A protein surface that mixes greasy patches with positive charge asks two things of a binder: cover the hydrophobic side chains, and give the nearby arginines and lysines polar company. The site here is such a surface, on a MarR family winged helix-turn-helix transcriptional regulator from Bradyrhizobium. All the structures and binding effects that follow come from computer modelling, and none has been measured.

The target sequence: MSRDTTRQQPSPSAKGHRTSKQTAPSDRIIGEVGWDIAAINVHLEDIRRTWARALGVSGPQWLILMAIGDLDQGAGVSVGDVSAKINVRSPFVTAETKMLEKGGFVTRTASPADGRVVLMSLTEKARKAITSLAAKRRKLDETIFADLGHERLEDFREVLSTIKRRMEKVALQLELDASKPDV

The starting binder, 65 residues with two helices joined by a loop: MTKEQFADIKQYLKDKLDYYLLEKDGSGDSDGDSEEEGDKLFEKISKKYAKFERAMNKLYKYLFE

Predicted complex (target, then binder):
């Protein structure tokens, strides 16, 4: 065990020409994945700005509208549900959705089950505006995800979800460490 | 600069303002009286947008009027 030399790693017994999944990822590929995630986020923000401009809202407001639409099963969604979905504090979601309500994009009502909870839904204006973009958005999605295949994309989604969850945990731990007073 | 270029720049700056507000007021883990805090934040943010709009209107008049 004195080094990383194992006699097994060169074998093609893994049924193919590609690297075995047992191989630990290198610092280079970890770094390259990190750069790709960063670049993808920049592009998503740019794309999101295009859709937001079409509605006359901001990029963060567009994200909130999409979250409401994705989460609403017909009875509305709480501020807390949206807050958790997009990882944004509830007071900010409240503030932005009150602006969106004034703009005619969102309805906000007190929950019958708990009057302290606000339930939100997209208005008909918002639904029509979002639907008017659906064909163009779908064509761009087809371009972006062409030829990846359902199973490969689902596998990628699961890996991405795992990385996301681990990053959330690490970011929280770092924030807690930075805020702790020395004792 | 054209009016279309001005509109594009204004929208870009408005998006950046809202992303800045998201970072400043949308991060953290305070979840107490979120509706009351949200109402106060709404007033604060509304004032910032109004100030932004006034500044952009002044610049528009300077450039095109």
């Amino acid at each position: 065990m004195s080094r990383d030399t194992t006699r097994q790693q060169p074998s093609p017994s893994a049924k193919g020409h590609r690297t075995s999944k047992q191989t630990a990822p290198s610092d280079r590929i970890i770094g390259e994945v990190g750069w790709d995630i960063a670049a993808i986020n920049v592009h998503l923000e740019d794309i999101r700005r295009t859709w937001a401009r079409a509605l006359g809202v901001s990029g963060p407001q567009w994200l909130i509208l999409m979250a409401i639409g994705d989460l609403d099963q017909g009875a509305g969604v709480s501020v807390g549900d949206v807050s958790a979905k997009i990882n944004v504090r509830s007071p900010f979601v409240t503030a932005e959705t009150k602006m969106l309500e004034k703009g005619g994009f969102v309805t906000r009502t007190a929950s019958p089950a708990d009057g302290r909870v606000v339930l939100m839904s997209l208005t008909e204006k918002a639904r029509k505006a979002i639907t008017s973009l659906a064909a163009k958005r779908r064509k761009l999605d087809e371009t972006i995800f062409a030829d990846l295949g359902h199973e490969r994309l689902e596998d990628f989604r699961e890996v991405l979800s795992t990385i996301k969850r681990r990053m959330e945990k690490v970011a929280l731990q770092l924030e807690l460490d930075a805020s702790k007073p020395d004792v | 600069m054209t009016k279309e270029q001005f509109a594009d720049i204004k929208q870009y700056l408005k998006d950046k303002l809202d992303y800045y507000l998201l970072e400043k007021d949308g991060s953290g883990d305070s979840d107490g009286d979120s509706e009351e805090e949200g109402d106060k934040l709404f007033e604060k943010i509304s004032k910032k947008y109004a100030k932004f709009e006034r500044a952009m209107n002044k610049l528009y008049k300077y450039l095109f009027e």

Each variant is built on the best design so far, called the parent. Mutations are always in the binder.

## Variant 1: Both helices and the loop

We begin with Y19Q, L22W, G26E and S46V. In helix 1, Y19 rests on the target's E45, G59 and P60, and L22 on its P60, V88 and F92. The loop's G26 shares a backbone hydrogen bond with target R89, while S46 in helix 2 has no regular partner.

Together, these mutations greatly weaken predicted binding, so the parent stays. The variant cannot be placed reliably on the target, and no single mutation can be blamed.

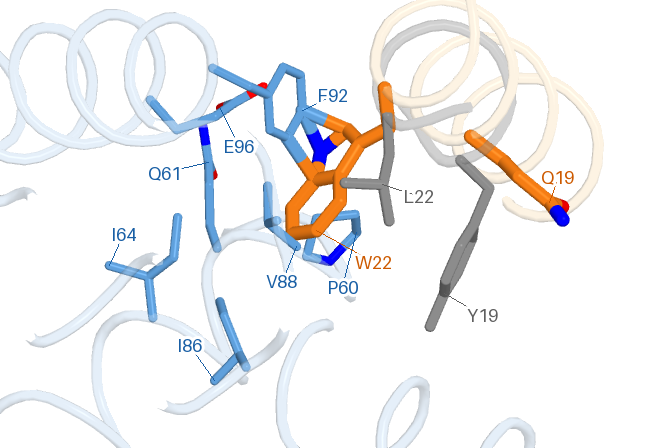
L22W and Y19Q near target P60, V88 and F92, with old side chains in gray, new ones in orange and target residues in blue. Throughout, dashed lines are the polar contacts of just the one model drawn; the text counts only contacts that most of the models share.

## Variant 2: Isoleucine to phenylalanine

I45F changes a helix 2 residue that lies against the target's F92 and M99.

With this mutation, the target should be held more tightly, according to the prediction, and the variant becomes the parent. The ring keeps both contacts and adds target A95 and E96, although binder L41 lets go of target F92 and A95. The broader side chain probably covers this patch better.

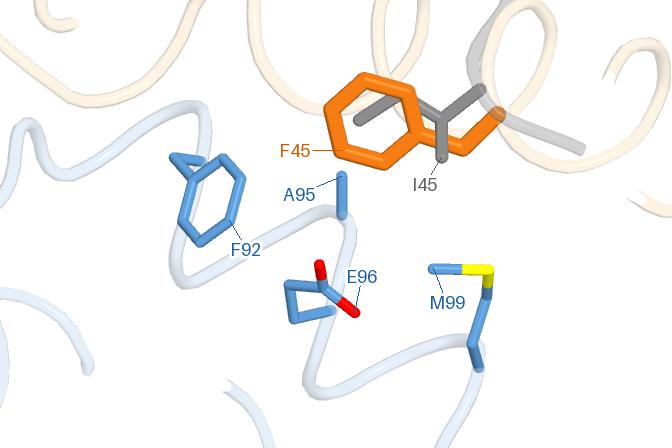
I45F beside target F92, A95, E96 and M99.

## Variant 3: A side chain for glycine

G26M alters the loop residue whose backbone pairs with that of target R89.

This binder is predicted to stick far worse than the parent and is dropped. The hydrogen bond disappears, methionine only grazes R89, and binder L22 leaves target P60. Glycine may allow a backbone shape that other residues struggle to adopt.

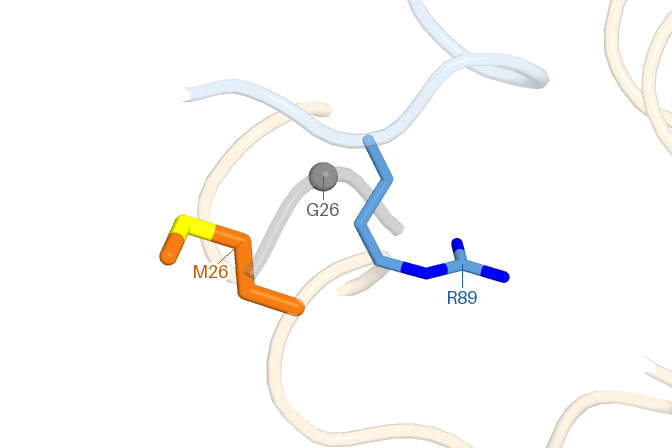
G26M near target R89, with the old binder laid onto the new pose.

## Variant 4: The end of helix 1

D25Y replaces an aspartate that hydrogen-bonds through its backbone to target R89.

Modelled binding is improved, and D25Y is carried forward. Tyrosine keeps the same bond, while binder D15 gains a salt bridge with target R49 and binder D33 a hydrogen bond to target S90. The ring's own contacts do not explain the gain, so the effect may be indirect.

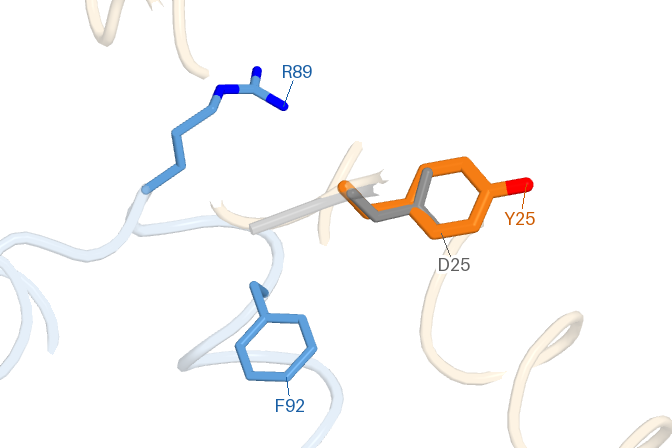
D25Y beside target R89 and F92.

## Variant 5: Along helix 1

Next come D18L, L21M, Y25L and S27Q. D18 hydrogen-bonds to the target's S58 and touches its P60, but sits near the like charge of its E96. L21 brushes target F92, while target R89 meets Y25's backbone and, faintly, S27.

The set sharply weakens predicted binding and is discarded. No dependable pose emerges. Leucine cannot make aspartate's hydrogen bond, which is one possible cost among several.

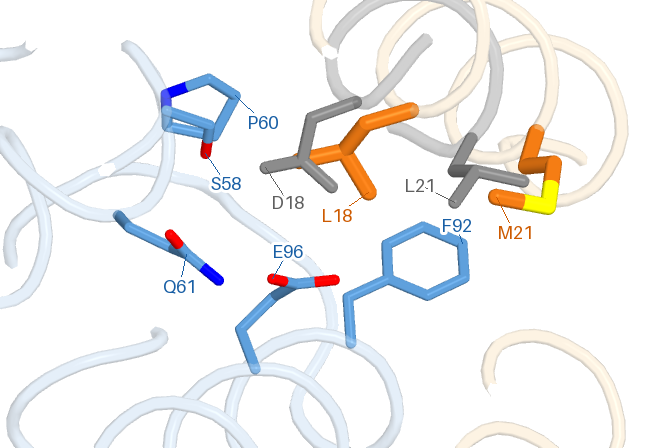
D18L and L21M near target S58, P60, F92 and E96.

## Variant 6: From the loop into helix 2

This variant combines G26E, S34I, E37D and F42L. G26 bonds to target R89, E37 forms a salt bridge with it, and both E37 and, lightly, S34 touch target P91. F42 covers the target's A95, K98, M99 and K102.

Were these adopted, the predicted hold would be far weaker, so the parent stands. Although I34 reaches target S90, D37 loses the salt bridge and L42 misses target K102. Shorter side chains and the missing glycine could all contribute.

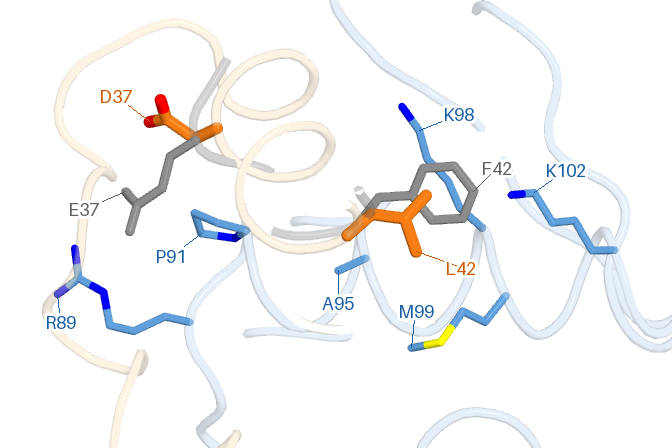
F42L and E37D with target R89, P91, A95, K98, M99 and K102.

## Variant 7: Larger side chains

D15W, G38L, D39E and F42Y all add bulk. D15 pairs with target R49 and hydrogen-bonds to the backbone of target G59. G38 skims the target's P91, T94 and A95, D39 pairs with its K98, and F42 covers the patch around its M99.

The binder is expected to stick far worse than the parent and is set aside. Its position on the target is uncertain, so crowding by tryptophan or leucine is only a guess.

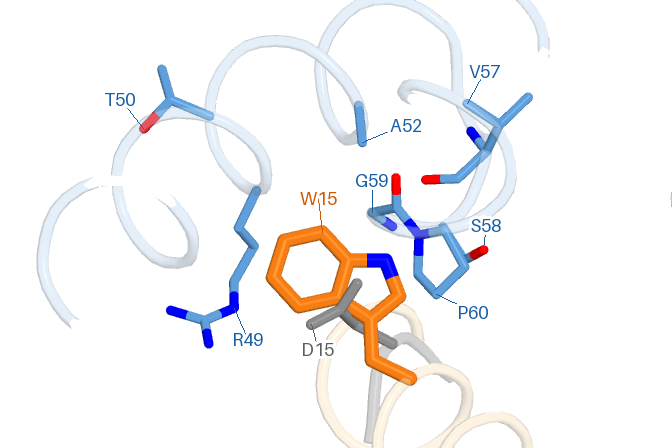
D15W near target R49, S58 and G59, with the variant laid onto the parent's pose.

## Variant 8: One tyrosine out, another in

Here the mutations are Y19S, G26V, D39T and S46Y. Y19 lies on the target's E45, G59 and P60, G26 bonds to its R89, and D39 pairs with its K98. S46 makes no lasting contact.

Computed binding is badly impaired, and the parent remains. S19 hardly reaches the target, V26 loses the backbone bond, and T39 touches target K98 without a charge to offer. These losses apparently outweigh new contacts, including Y46 against target K102.

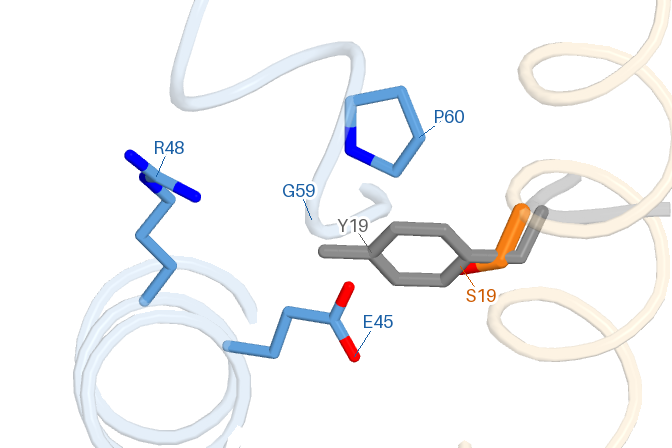
Y19S near target E45, R48, G59 and P60.

## Variant 9: Around a target proline

G28D, E37D, L41M and F45Y come together. G28 grazes the target's R89 and E175, E37 pairs with R89, and E37 and L41 both touch target P91. F45 sits on the target's F92, A95, E96 and M99.

This combination greatly weakens predicted binding and is not kept. With no trustworthy pose, the cause is unclear, though a shortened acid or a buried hydroxyl could be costly.

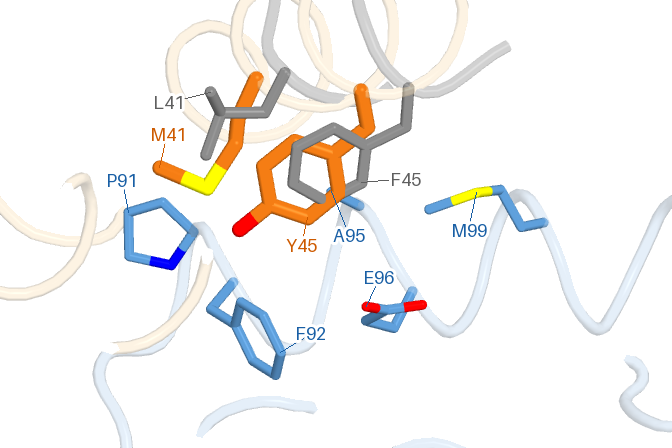
F45Y and L41M with target P91, F92, A95, E96 and M99.

## Variant 10: Redistributing polar groups

Now consider Y19S, D29E, E37Y and L41Q. Y19 covers the area around target P60, and D29's backbone bonds to target R89. E37 pairs with that arginine and shares target P91 with L41.

With these changes, the target is predicted to be held more weakly, so they are dropped. Y37 and Q41 still touch P91, but the salt bridge is gone, S19 has no steady partner, and E29 approaches the like charge of target E175. Binder D8, Q11 and D15 also lose polar contacts, suggesting that helix 1 sits less securely.

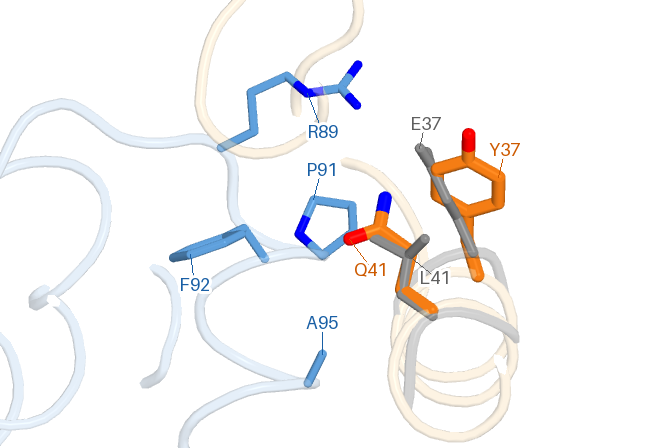
L41Q and E37Y near target R89, P91, F92 and A95.

## Variant 11: Leucine to methionine

L22M changes the side chain nestled among the target's P60, V88 and F92.

This binder is predicted to stick about as well as the parent, which is retained. Methionine touches the same residues, so another hydrophobic chain of similar size seems to serve. Binder D15 loses its salt bridge to target R49 at no evident cost.

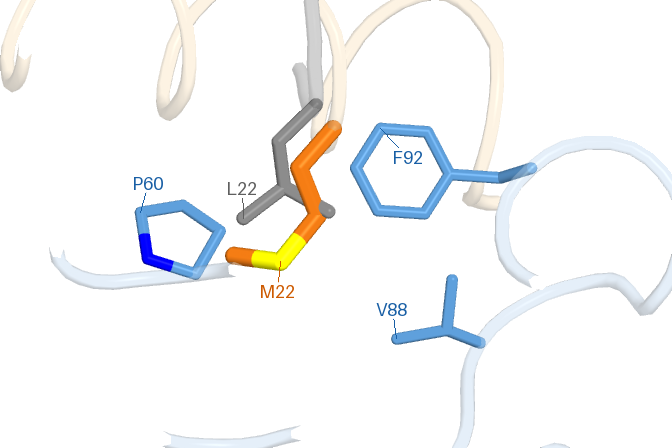
L22M among target P60, V88 and F92.

## Variant 12: At the margins

The next set is S27Y, D31N, Y49F and R54K. S27 brushes target R89 and Y49 leans on target M99, while D31 and R54 have no consistent contact.

Predicted binding is improved, and all four mutations enter the parent. F49 stays on M99, Y27 skims the target's N87, V88 and R89, and N31 and K54 remain unengaged. Removing a hydroxyl beside methionine may help, but the contacts offer no clear explanation and no mutation can take sole credit.

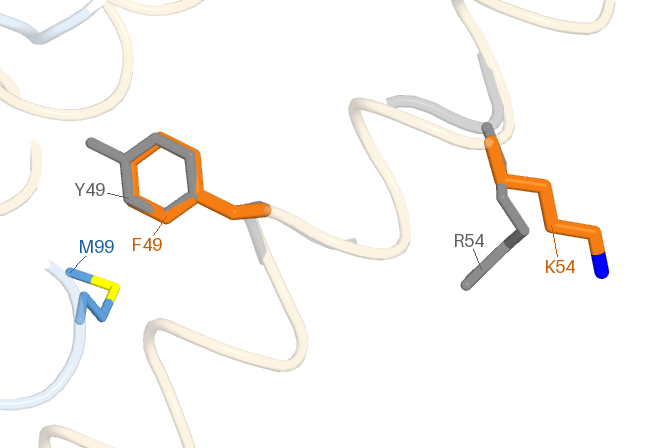
Y49F and R54K, shown with target M99.

## Variant 13: Helix 1 and the loop

This variant carries Q11Y, Y19N, Y27S and D29S. Q11 touches target R53 and hydrogen-bonds to the backbone of target V57. Y19 lies on the target's E45, G59 and P60, while Y27 grazes its R89 and D29's backbone bonds to it.

The set has little effect on predicted binding, and the parent stays. Y11 spreads over the target's R49, R53 and V57, bonding to the backbones of the latter two, while N19 keeps only target P60. Gains and losses may cancel.

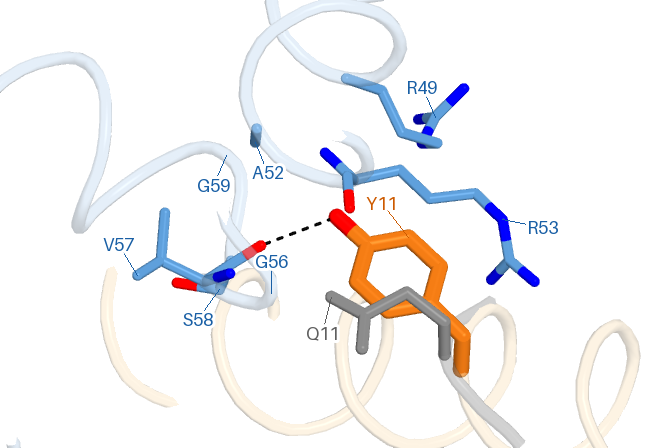
Q11Y near target R49, R53 and V57.

## Variant 14: Two tryptophans

G28K, E35D, E37W and F45W follow. G28 lightly touches target R89, E35 and E37 form salt bridges with target R108 and R89 respectively, and F45 covers the target's F92, A95 and M99.

Adopting them would loosen the modelled grip greatly, so they are left behind. Both salt bridges vanish, and W45 retains only target M99. Tryptophan may be too large for this patch, though its effect is not isolated.

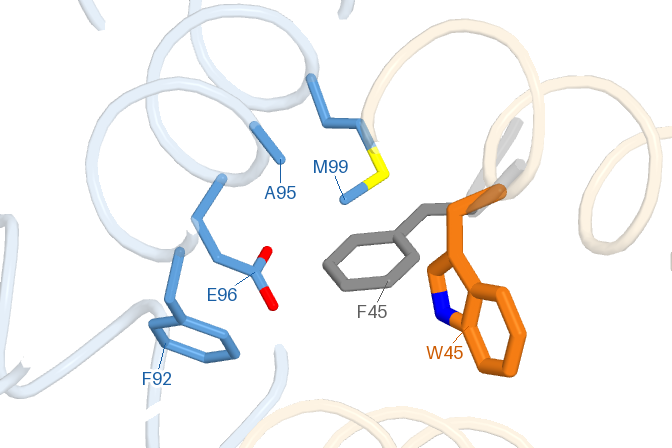
F45W beside target F92, A95, E96 and M99.

## Variant 15: Adding a hydroxyl

F42Y modifies the ring lying across the target's A95, K98, M99 and K102.

The binder is expected to stick about as well as the parent, so F42 stays. Tyrosine keeps all but the K102 contact. This tolerance suggests that variant 7 suffered mainly from its other mutations.

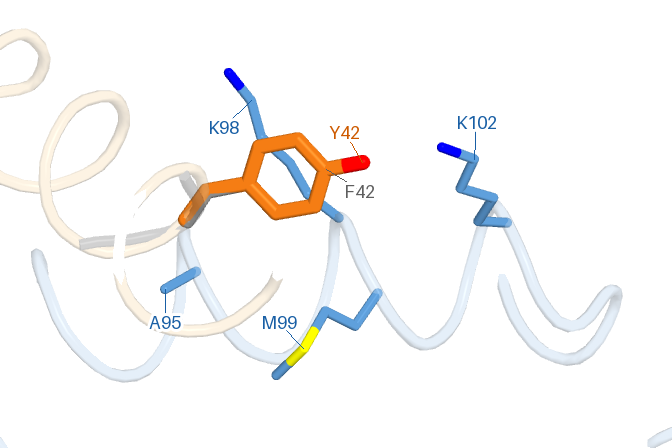
F42Y against target A95, K98, M99 and K102.

## Variant 16: A ring and three polar residues

Here we have Q11F, Y27Q, S34D and E35D. Q11 contacts the target's R53 and V57, Y27 and S34 brush its stretch from N87 to P91, and E35 pairs with its R108.

Computed binding is essentially unchanged, and the parent is kept. F11 lies on the target's R49, A52 and R53, while D35 loses the salt bridge. Either that bridge matters little or the new packing makes up for it.

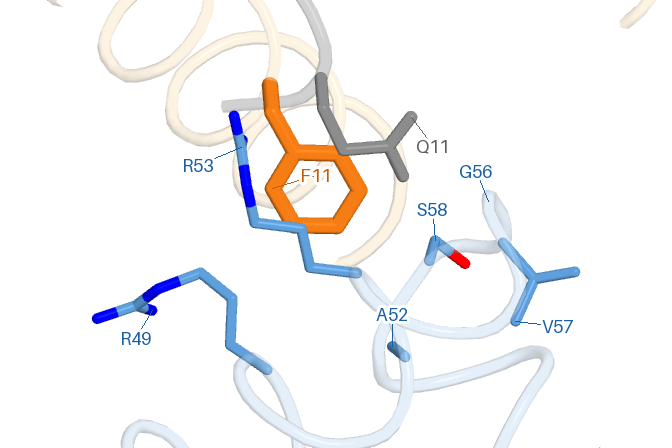
Q11F near target R49, A52, R53 and V57.

## What this target wants

The best design is variant 12, which carries D25Y, S27Y, D31N, I45F, Y49F and R54K. It is predicted to bind far better than the start, with a confidently modelled interface.

Its sequence: MTKEQFADIKQYLKDKLDYYLLEKYGYGDSNGDSEEEGDKLFEKFSKKFAKFEKAMNKLYKYLFE

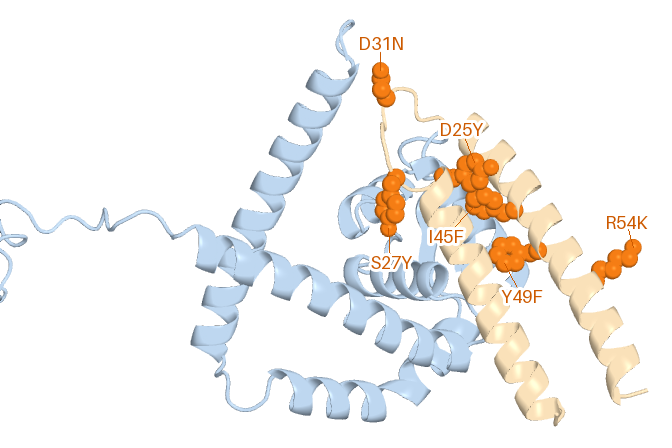
The final complex, with the target in pale blue, the binder in pale orange and side chains that differ from the start as orange spheres.

The predictions favor aromatic rings at binder positions 42, 45 and 49, covering the target's F92, A95 and M99. Phenylalanine beats isoleucine at 45, whereas tyrosine and tryptophan appear there only in much poorer combinations. Position 42 accepts phenylalanine or tyrosine. On helix 1, leucine or methionine suits 22, tyrosine beats aspartate at 25, and 11 appears to tolerate a ring.

Around this core, the favored design keeps acids at binder positions 8, 35, 37 and 39, facing the target's R53, R108, R89 and K98, along with hydrogen bonds from binder D15 and D18. Every variant that replaces binder E37 or trims Y19 to serine fares worse, though always with other mutations present. The clearest change to avoid is a side chain at binder position 26, where the predictions favor glycine, its backbone paired with that of target R89.